# Side-chain replacements in a nanobody against an Arcicella LytR/AlgR family regulator

Target sequence: MKKLYLTKSSQIALNEILYLKSDENYTTVHTTNQERLLVARTLRVMQERINDEFTFIRISNNHVVNIHFMNGWRKEDKKLLIILEDGQELIVSRRRISDFREAIRKTPKAILLKKKQSQVKNIKTL

Starting nanobody (VHH) sequence: EVQLVESGGGLVKPGGSLRLSCAASGFTLSTDSMAWFRQAPGKEREFVSAIFRSGSRVYADSVKGRFTISRDNAKNSLYLQMNSLRAEDTAVYYCARGPLDVLFLSGKSMKYWGQGTLVTVSS

Backbone model:
Amino acid sequence: MKKLYLTKSSQIALNEILYLKSDENYTTVHTTNQERLLVARTLRVMQERINDEFTFIRISNNHVVNIHFMNGWRKEDKKLLIILEDGQELIVSRRRISDFREAIRKTPKAILLKKKQSQVKNIKTL
Amino acid sequence: EVQLVESGGGLVKPGGSLRLSCAASGFTLSTDSMAWFRQAPGKEREFVSAIFRSGSRVYADSVKGRFTISRDNAKNSLYLQMNSLRAEDTAVYYCARGPLDVLFLSGKSMKYWGQGTLVTVSS
Repeated sequence: MKKLYLTKSSQIALNEILYLKSDENYTTVHTTNQERLLVARTLRVMQERINDEFTFIRISNNHVVNIHFMNGWRKEDKKLLIILEDGQELIVSRRRISDFREAIRKTPKAILLKKKQSQVKNIKTL
Repeated sequence: EVQLVESGGGLVKPGGSLRLSCAASGFTLSTDSMAWFRQAPGKEREFVSAIFRSGSRVYADSVKGRFTISRDNAKNSLYLQMNSLRAEDTAVYYCARGPLDVLFLSGKSMKYWGQGTLVTVSS
């Protein structure tokens, strides 16, 4: 089981992480059990410690998302929004859209089929 | 023996201010993460604010901009300045000590707790 080491004696399994959010000089880790933990490290440092850019995608200066917990995505005007399993929507920054699309292209097809079904339901154009 | 003793609680009208203190003994406060939590009657304990060993400060959204956490290393004390107090700030406030650079917002990482000081915000 791959883990994110927070301190010498503190760790969290990567599959328990929904997303990470930066706030100034600390990072909030949002977990699958609705618990939040704060780490006195920047998002960049946390992303380097995770070392899995294909599963944990940086979508903005402030967010890294675990692709396994995405429910889908949609466009609104010129913005690309990611839909998380808890219903939250996060904006992909303009600079990172191509990196996001590349990560989605590399995602296993079974996972993509679930996300596409969710996206179609959430983005009814009719 | 590690002890944390809160003081400064009391009755205050909405919009008022209070300053809470937490005197630490048996350890050097600046070497650990320190936090304030609160618990209103009939509610779960909730995170208020923390200061890490690095000096980085964090606040719950409900108190951001109104509360300020600080420490005084010479007095080995932690403080919480509470301004623009509201009725929903009524609670017992607890000082807590935990590991260096990580804090769970549930408080499960905190190993030592004070006995608490009551803050009542009422008209």

The target was a DNA-binding LytR/AlgR family response regulator from Arcicella, or possibly one domain of it. Residues are numbered sequentially along each chain, not by an antibody scheme. All structures and binding changes described here were predicted by computation, not observed in experiments.

The site centred on the target's strand from Glu35 to Val39 and the loop residues Ala40 and Arg41, flanked by Asn25 and Tyr26 and by Leu6, Thr7 and Ser10. The nanobody's CDR3 ran along this strand, making backbone hydrogen bonds to target Arg36, Leu38 and Ala40, while CDR2 covered target Tyr26, Leu38 and Ala40. Each round was compared with the working design, the best variant up to that point.

## Round 1: Asp101→Gly

Asp101 in CDR3 lay against target Ala40 and Arg41, forming a backbone hydrogen bond with the first and a salt bridge with the second. With glycine, predicted binding was weaker, and aspartate was kept. The variant could not be placed reliably on the target. Loss of the charge pair and a more flexible loop were plausible causes.

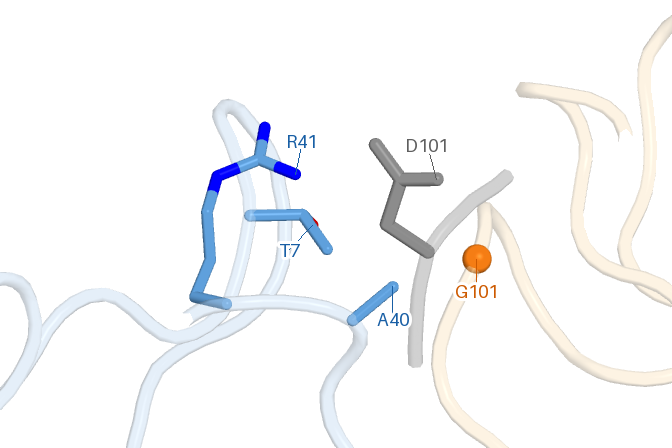
Asp101→Gly beside target Thr7, Ala40 and Arg41, with the old side chain in gray, the new residue in orange and the target's residues in blue. These views use one predicted model apiece and draw its polar contacts as dashes; the text follows the consensus of the predictions, so the two can differ.

## Round 2: Ser56→Ile

Ser56 in CDR2 only grazed target Asn25. Predicted affinity increased with isoleucine, which entered the working design. Ile56 rested against target Asn25, Tyr26 and Ala40, suggesting that a larger nonpolar side chain covered surface that serine left open.

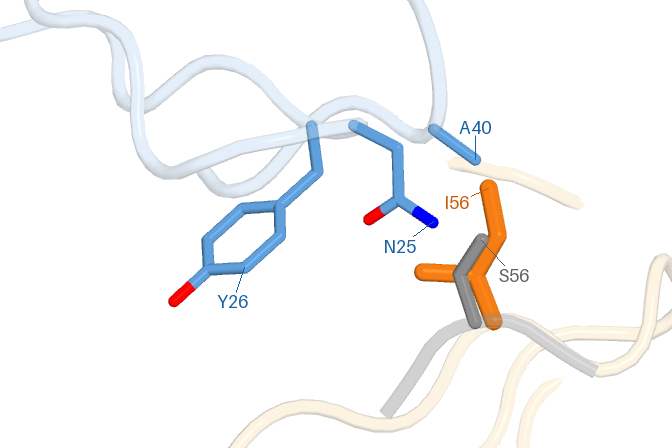
Ser56→Ile with target Asn25, Tyr26 and Ala40.

## Round 3: Phe104→Tyr

Phe104 in CDR3 contacted target Leu37. The modelled interaction got stronger with tyrosine, and the replacement was carried forward. Tyr104 touched target Glu35 as well as Leu37, although framework Phe47 lost contact with target Leu38. A ring with a polar tip may have suited this border between nonpolar and charged surface.

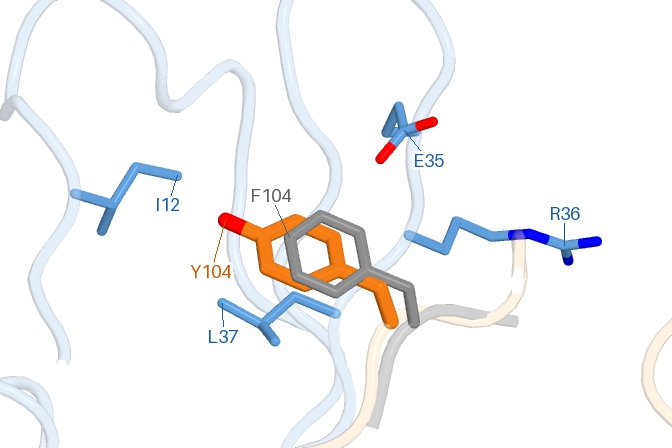
Phe104→Tyr with target Ile12, Glu35, Arg36 and Leu37.

## Round 4: Ser106→Asp

Ser106 in CDR3 made marginal contact with target Glu35. Aspartate was predicted to be harmful and was not adopted. It put a negative charge close to that of Glu35, so repulsion was the likely cause. Binder Lys108 also lost its contact with this glutamate.

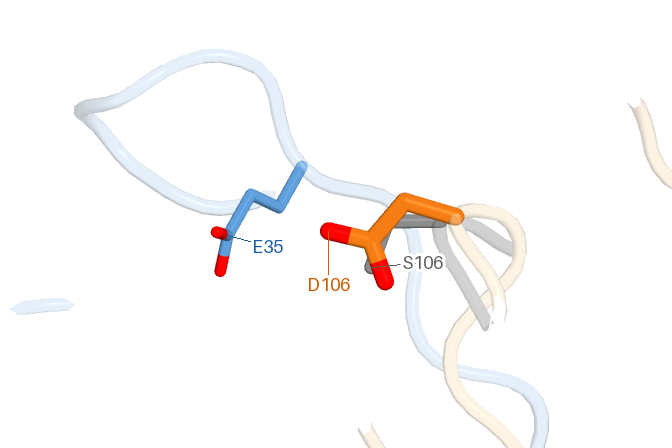
Ser106→Asp beside target Glu35.

## Round 5: Ile56→Ser

Binder Ile56 sat against target Asn25 and Tyr26 in the working design. Returning to serine reduced predicted binding, so isoleucine stayed. Serine kept only a glancing contact with Asn25, supporting the interpretation of round 2.

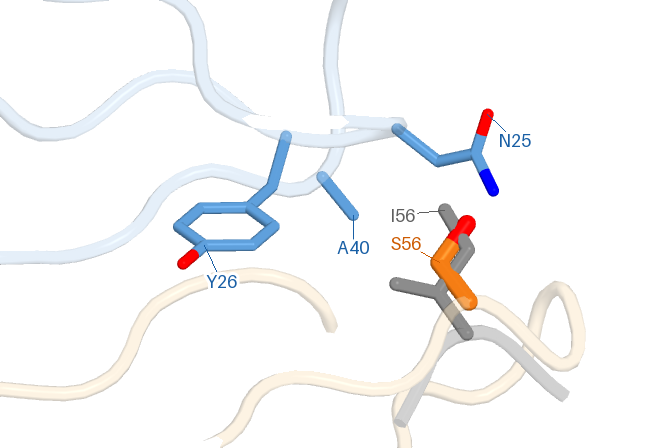
Ile56→Ser with target Asn25, Tyr26 and Ala40.

## Round 6: Asp101→Tyr

Binder Asp101 held its backbone bond to target Ala40 and its salt bridge to Arg41. Predicted affinity decreased sharply with tyrosine, and the working design was unchanged. No dependable binding geometry emerged. The ring removed the negative charge and may also have been too bulky for this position.

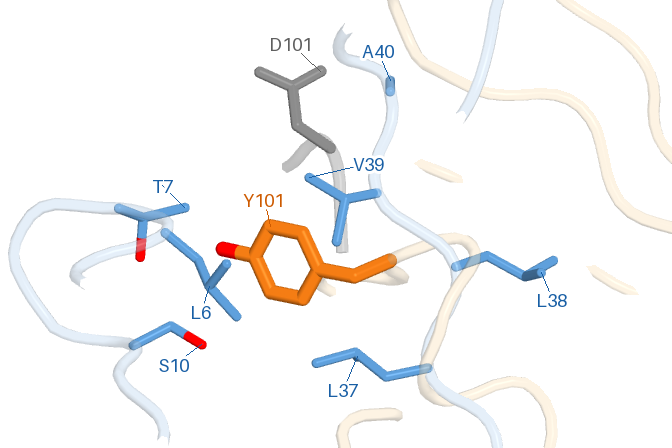
Asp101→Tyr laid onto the earlier design's pose, near target Leu6, Thr7, Ser10 and Leu37 through Ala40.

## Round 7: Phe52→Leu + Lys108→Arg

Phe52 in CDR2 covered target Leu38 and Ala40, while Lys108 in CDR3 formed a salt bridge with target Glu35. Predicted binding was much weaker for the pair, and neither replacement was kept. Arg108 preserved the salt bridge, whereas Leu52 reached Ala40 but no longer Leu38. Loss of the aromatic ring was thus the likelier cause, though neither replacement was tested alone.

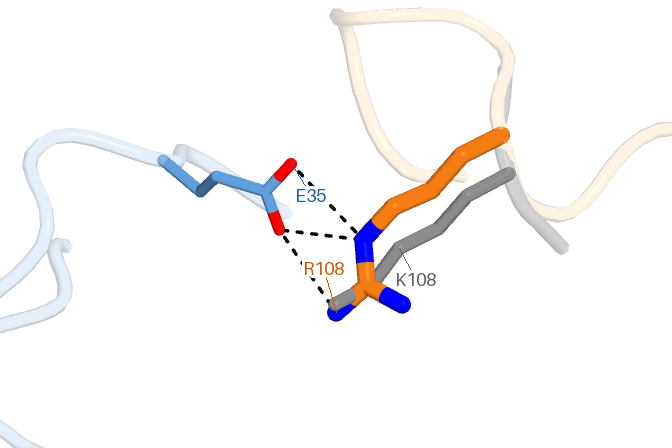
Lys108→Arg beside target Glu35.

## Round 8: Leu100→Ile + Leu103→Met

In CDR3, Leu100 brushed target Thr7, and Leu103 made a backbone hydrogen bond with target Leu38. Together the replacements improved predicted binding, and both joined the working design. The new residues made the same contacts as the old, and binder Lys108 lost its salt bridge to target Glu35. The contacts did not explain the gain, which could not be assigned to either replacement.

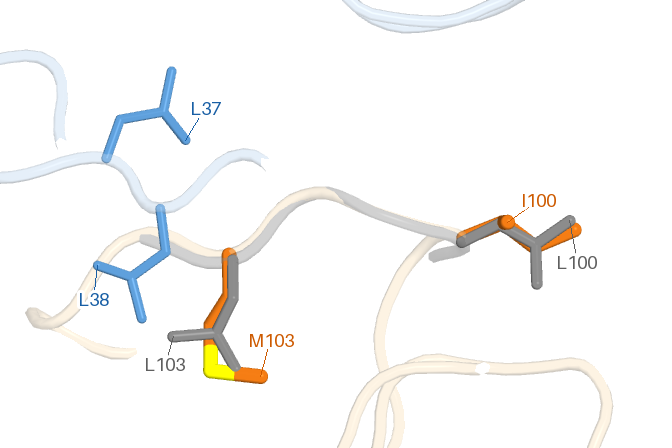
Leu100→Ile + Leu103→Met with target Leu37 and Leu38.

## Round 9: Val58→Tyr

Val58 in CDR2 nestled against target Tyr26 and Leu38. The modelled interaction got far weaker with tyrosine, so valine remained. Tyr58 kept those neighbours and added a hydrogen bond to target Asp23, while binder Arg57 and Ser106 gained hydrogen bonds to target Tyr26 and Glu35, respectively. However, binder Ile56 parted from target Asn25, and binder Val102 from target Val39. The large ring may have shifted the nanobody at a cost that the new bonds did not repay.

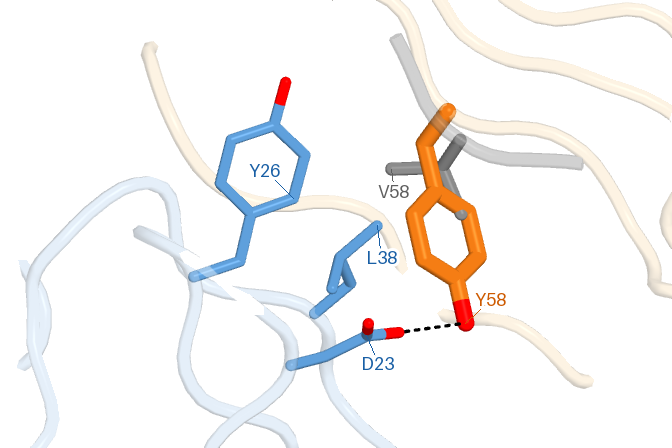
Val58→Tyr with target Asp23, Tyr26 and Leu38.

## Round 10: Leu105→Val

Leu105 in CDR3 made a backbone hydrogen bond with target Arg36 and lay against Arg36 and Leu38. Valine was predicted to be helpful and was carried forward. The contacts were unchanged and offered no explanation. One possibility was that valine, which branches at its β-carbon, favored the extended backbone needed to pair with a strand.

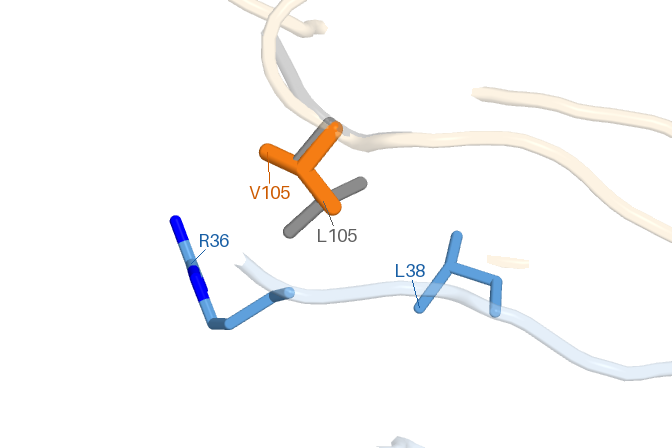
Leu105→Val with target Arg36 and Leu38.

## Round 11: Tyr104→Phe

Binder Tyr104 contacted target Glu35 and Leu37. Without its hydroxyl, predicted affinity decreased, and tyrosine was retained. Phenylalanine touched the same residues, so reaching Glu35 could not alone account for the preference. As in round 3, the hydroxyl may have better matched the partly polar surroundings.

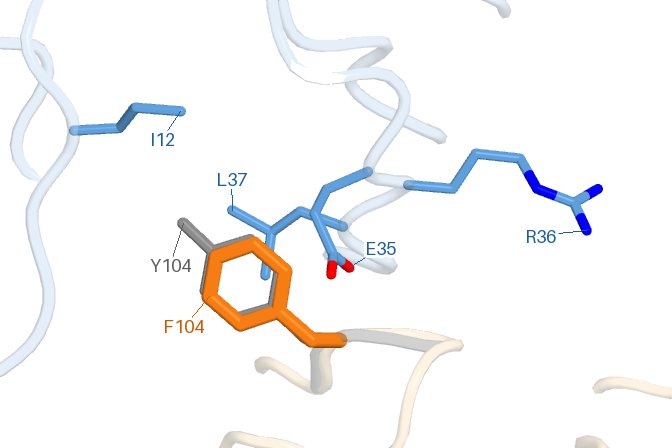
Tyr104→Phe with target Ile12, Glu35, Arg36 and Leu37.

## Round 12: Pro99→Leu

Pro99 in CDR3 had only faint contact with target Ser10. Leucine greatly reduced predicted binding and was discarded. It was just as peripheral as proline, but binder Val102 exchanged its contact with target Ser10 for one with Thr7. Proline's rigid ring probably mattered by shaping the loop.

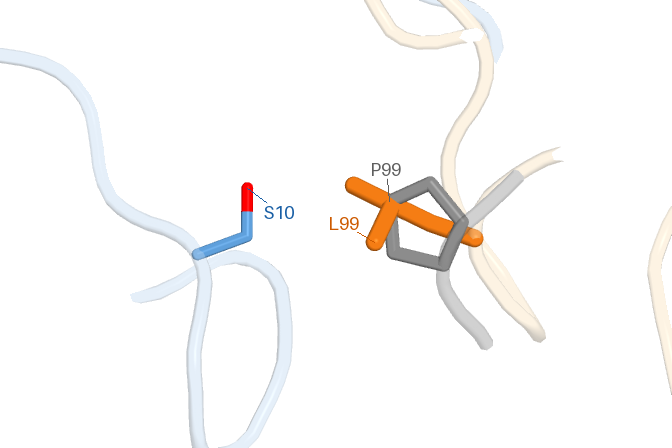
Pro99→Leu beside target Ser10.

## Round 13: Asp101→Met

Binder Asp101 still engaged the backbone of target Ala40 and the charge of Arg41. Methionine was predicted to be very harmful, and aspartate stayed. The variant's position on the target was uncertain. Glycine, tyrosine and methionine differ widely in shape but are all neutral, which pointed to the missing charge as their shared defect.

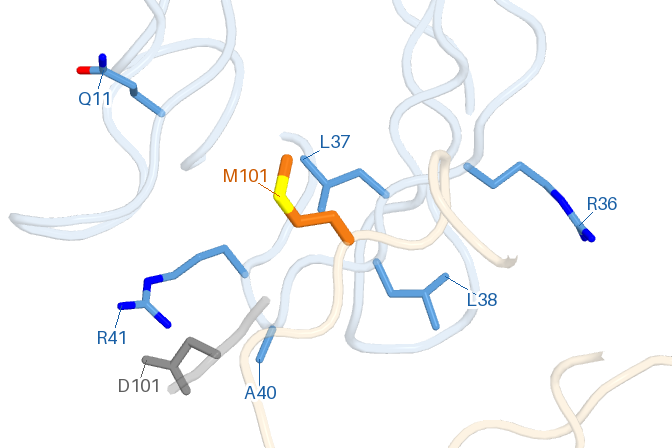
Asp101→Met laid onto the earlier design's pose, near target Gln11, Arg36, Leu37, Leu38, Ala40 and Arg41.

## Round 14: Asp101→Glu + Tyr104→Ala

Binder Asp101 paired with target Ala40 and Arg41, and binder Tyr104 lay across target Glu35 and Leu37. Predicted binding was weaker, and both replacements were dropped. Glu101 kept the backbone bond and salt bridge but fitted less closely against Ala40 and Arg41, while Ala104 no longer reached Leu37. Binder Lys108 also left Glu35, as Ser106 gained a hydrogen bond to it. The longer acid, the missing ring or both could have been responsible.

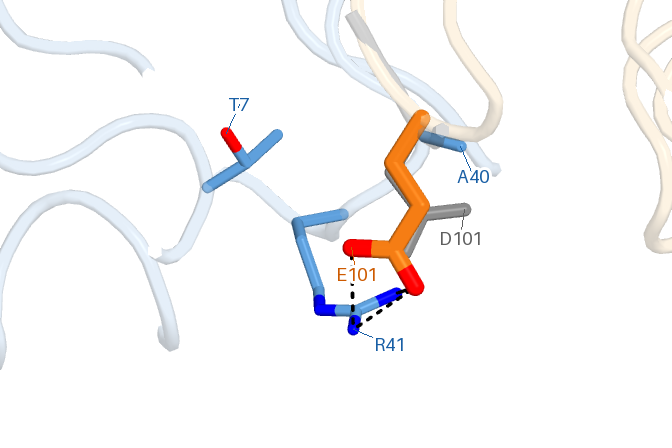
Asp101→Glu with target Thr7, Ala40 and Arg41.

## Round 15: Asp32→Tyr + Val102→Ile

Asp32 in CDR1 had no consistent contact with the target, while Val102 in CDR3 sat among target Leu6, Ser10 and Val39. The modelled interaction got weaker, and the pair was not adopted. Tyr32 also found no steady partner. Ile102 kept Leu6 and gained Thr7 but lost Ser10 and Val39. Elsewhere, binder Ile56 lost target Tyr26 and Ala40, and binder Lys108 lost Glu35. Crowding at position 102 may have displaced the nanobody, although an indirect effect of Tyr32 could not be excluded.

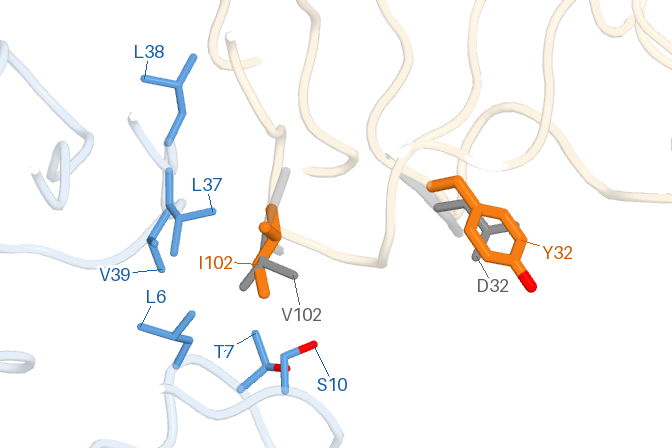
Asp32→Tyr + Val102→Ile with target Leu6, Thr7, Ser10 and Leu37 through Val39.

## The resulting design and the target's preferences

The best design overall came from round 10 and carried Ser56→Ile + Leu100→Ile + Leu103→Met + Phe104→Tyr + Leu105→Val. Its predicted binding was far stronger than that of the start, and its interface was modelled with confidence.

Final sequence: EVQLVESGGGLVKPGGSLRLSCAASGFTLSTDSMAWFRQAPGKEREFVSAIFRSGIRVYADSVKGRFTISRDNAKNSLYLQMNSLRAEDTAVYYCARGPIDVMYVSGKSMKYWGQGTLVTVSS

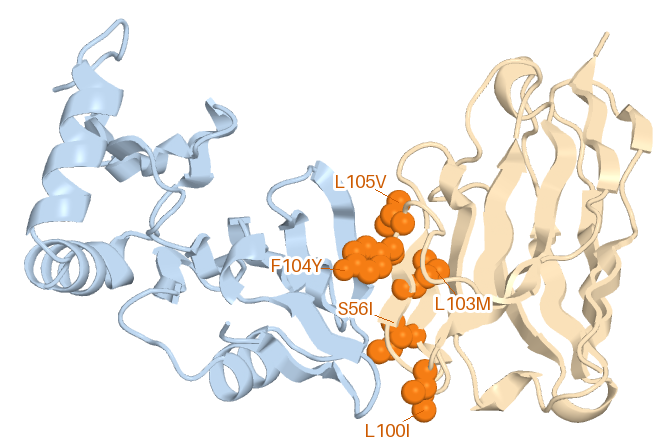
The final complex, with the target in pale blue, the nanobody in pale orange and the side chains that differ from the start as orange spheres.

The predictions favored a CDR3 whose backbone at positions 101, 103 and 105 paired with target Ala40, Leu38 and Arg36. Along this loop they preferred proline at 99, aspartate at 101 facing target Arg41, tyrosine at 104 over target Glu35 and Leu37, and compact valine at 105. In CDR2 they favored nonpolar cover for target Asn25, Tyr26, Leu38 and Ala40, supplied by Phe52, Ile56 and Val58. Support for binder Phe52, Ile100, Val102 and Met103 came only from paired replacements.

The predictions argued against a neutral residue at binder position 101, an acid at 106 beside target Glu35, serine at 56, leucine at 99 and a bulky ring at 58, even one that added hydrogen bonds.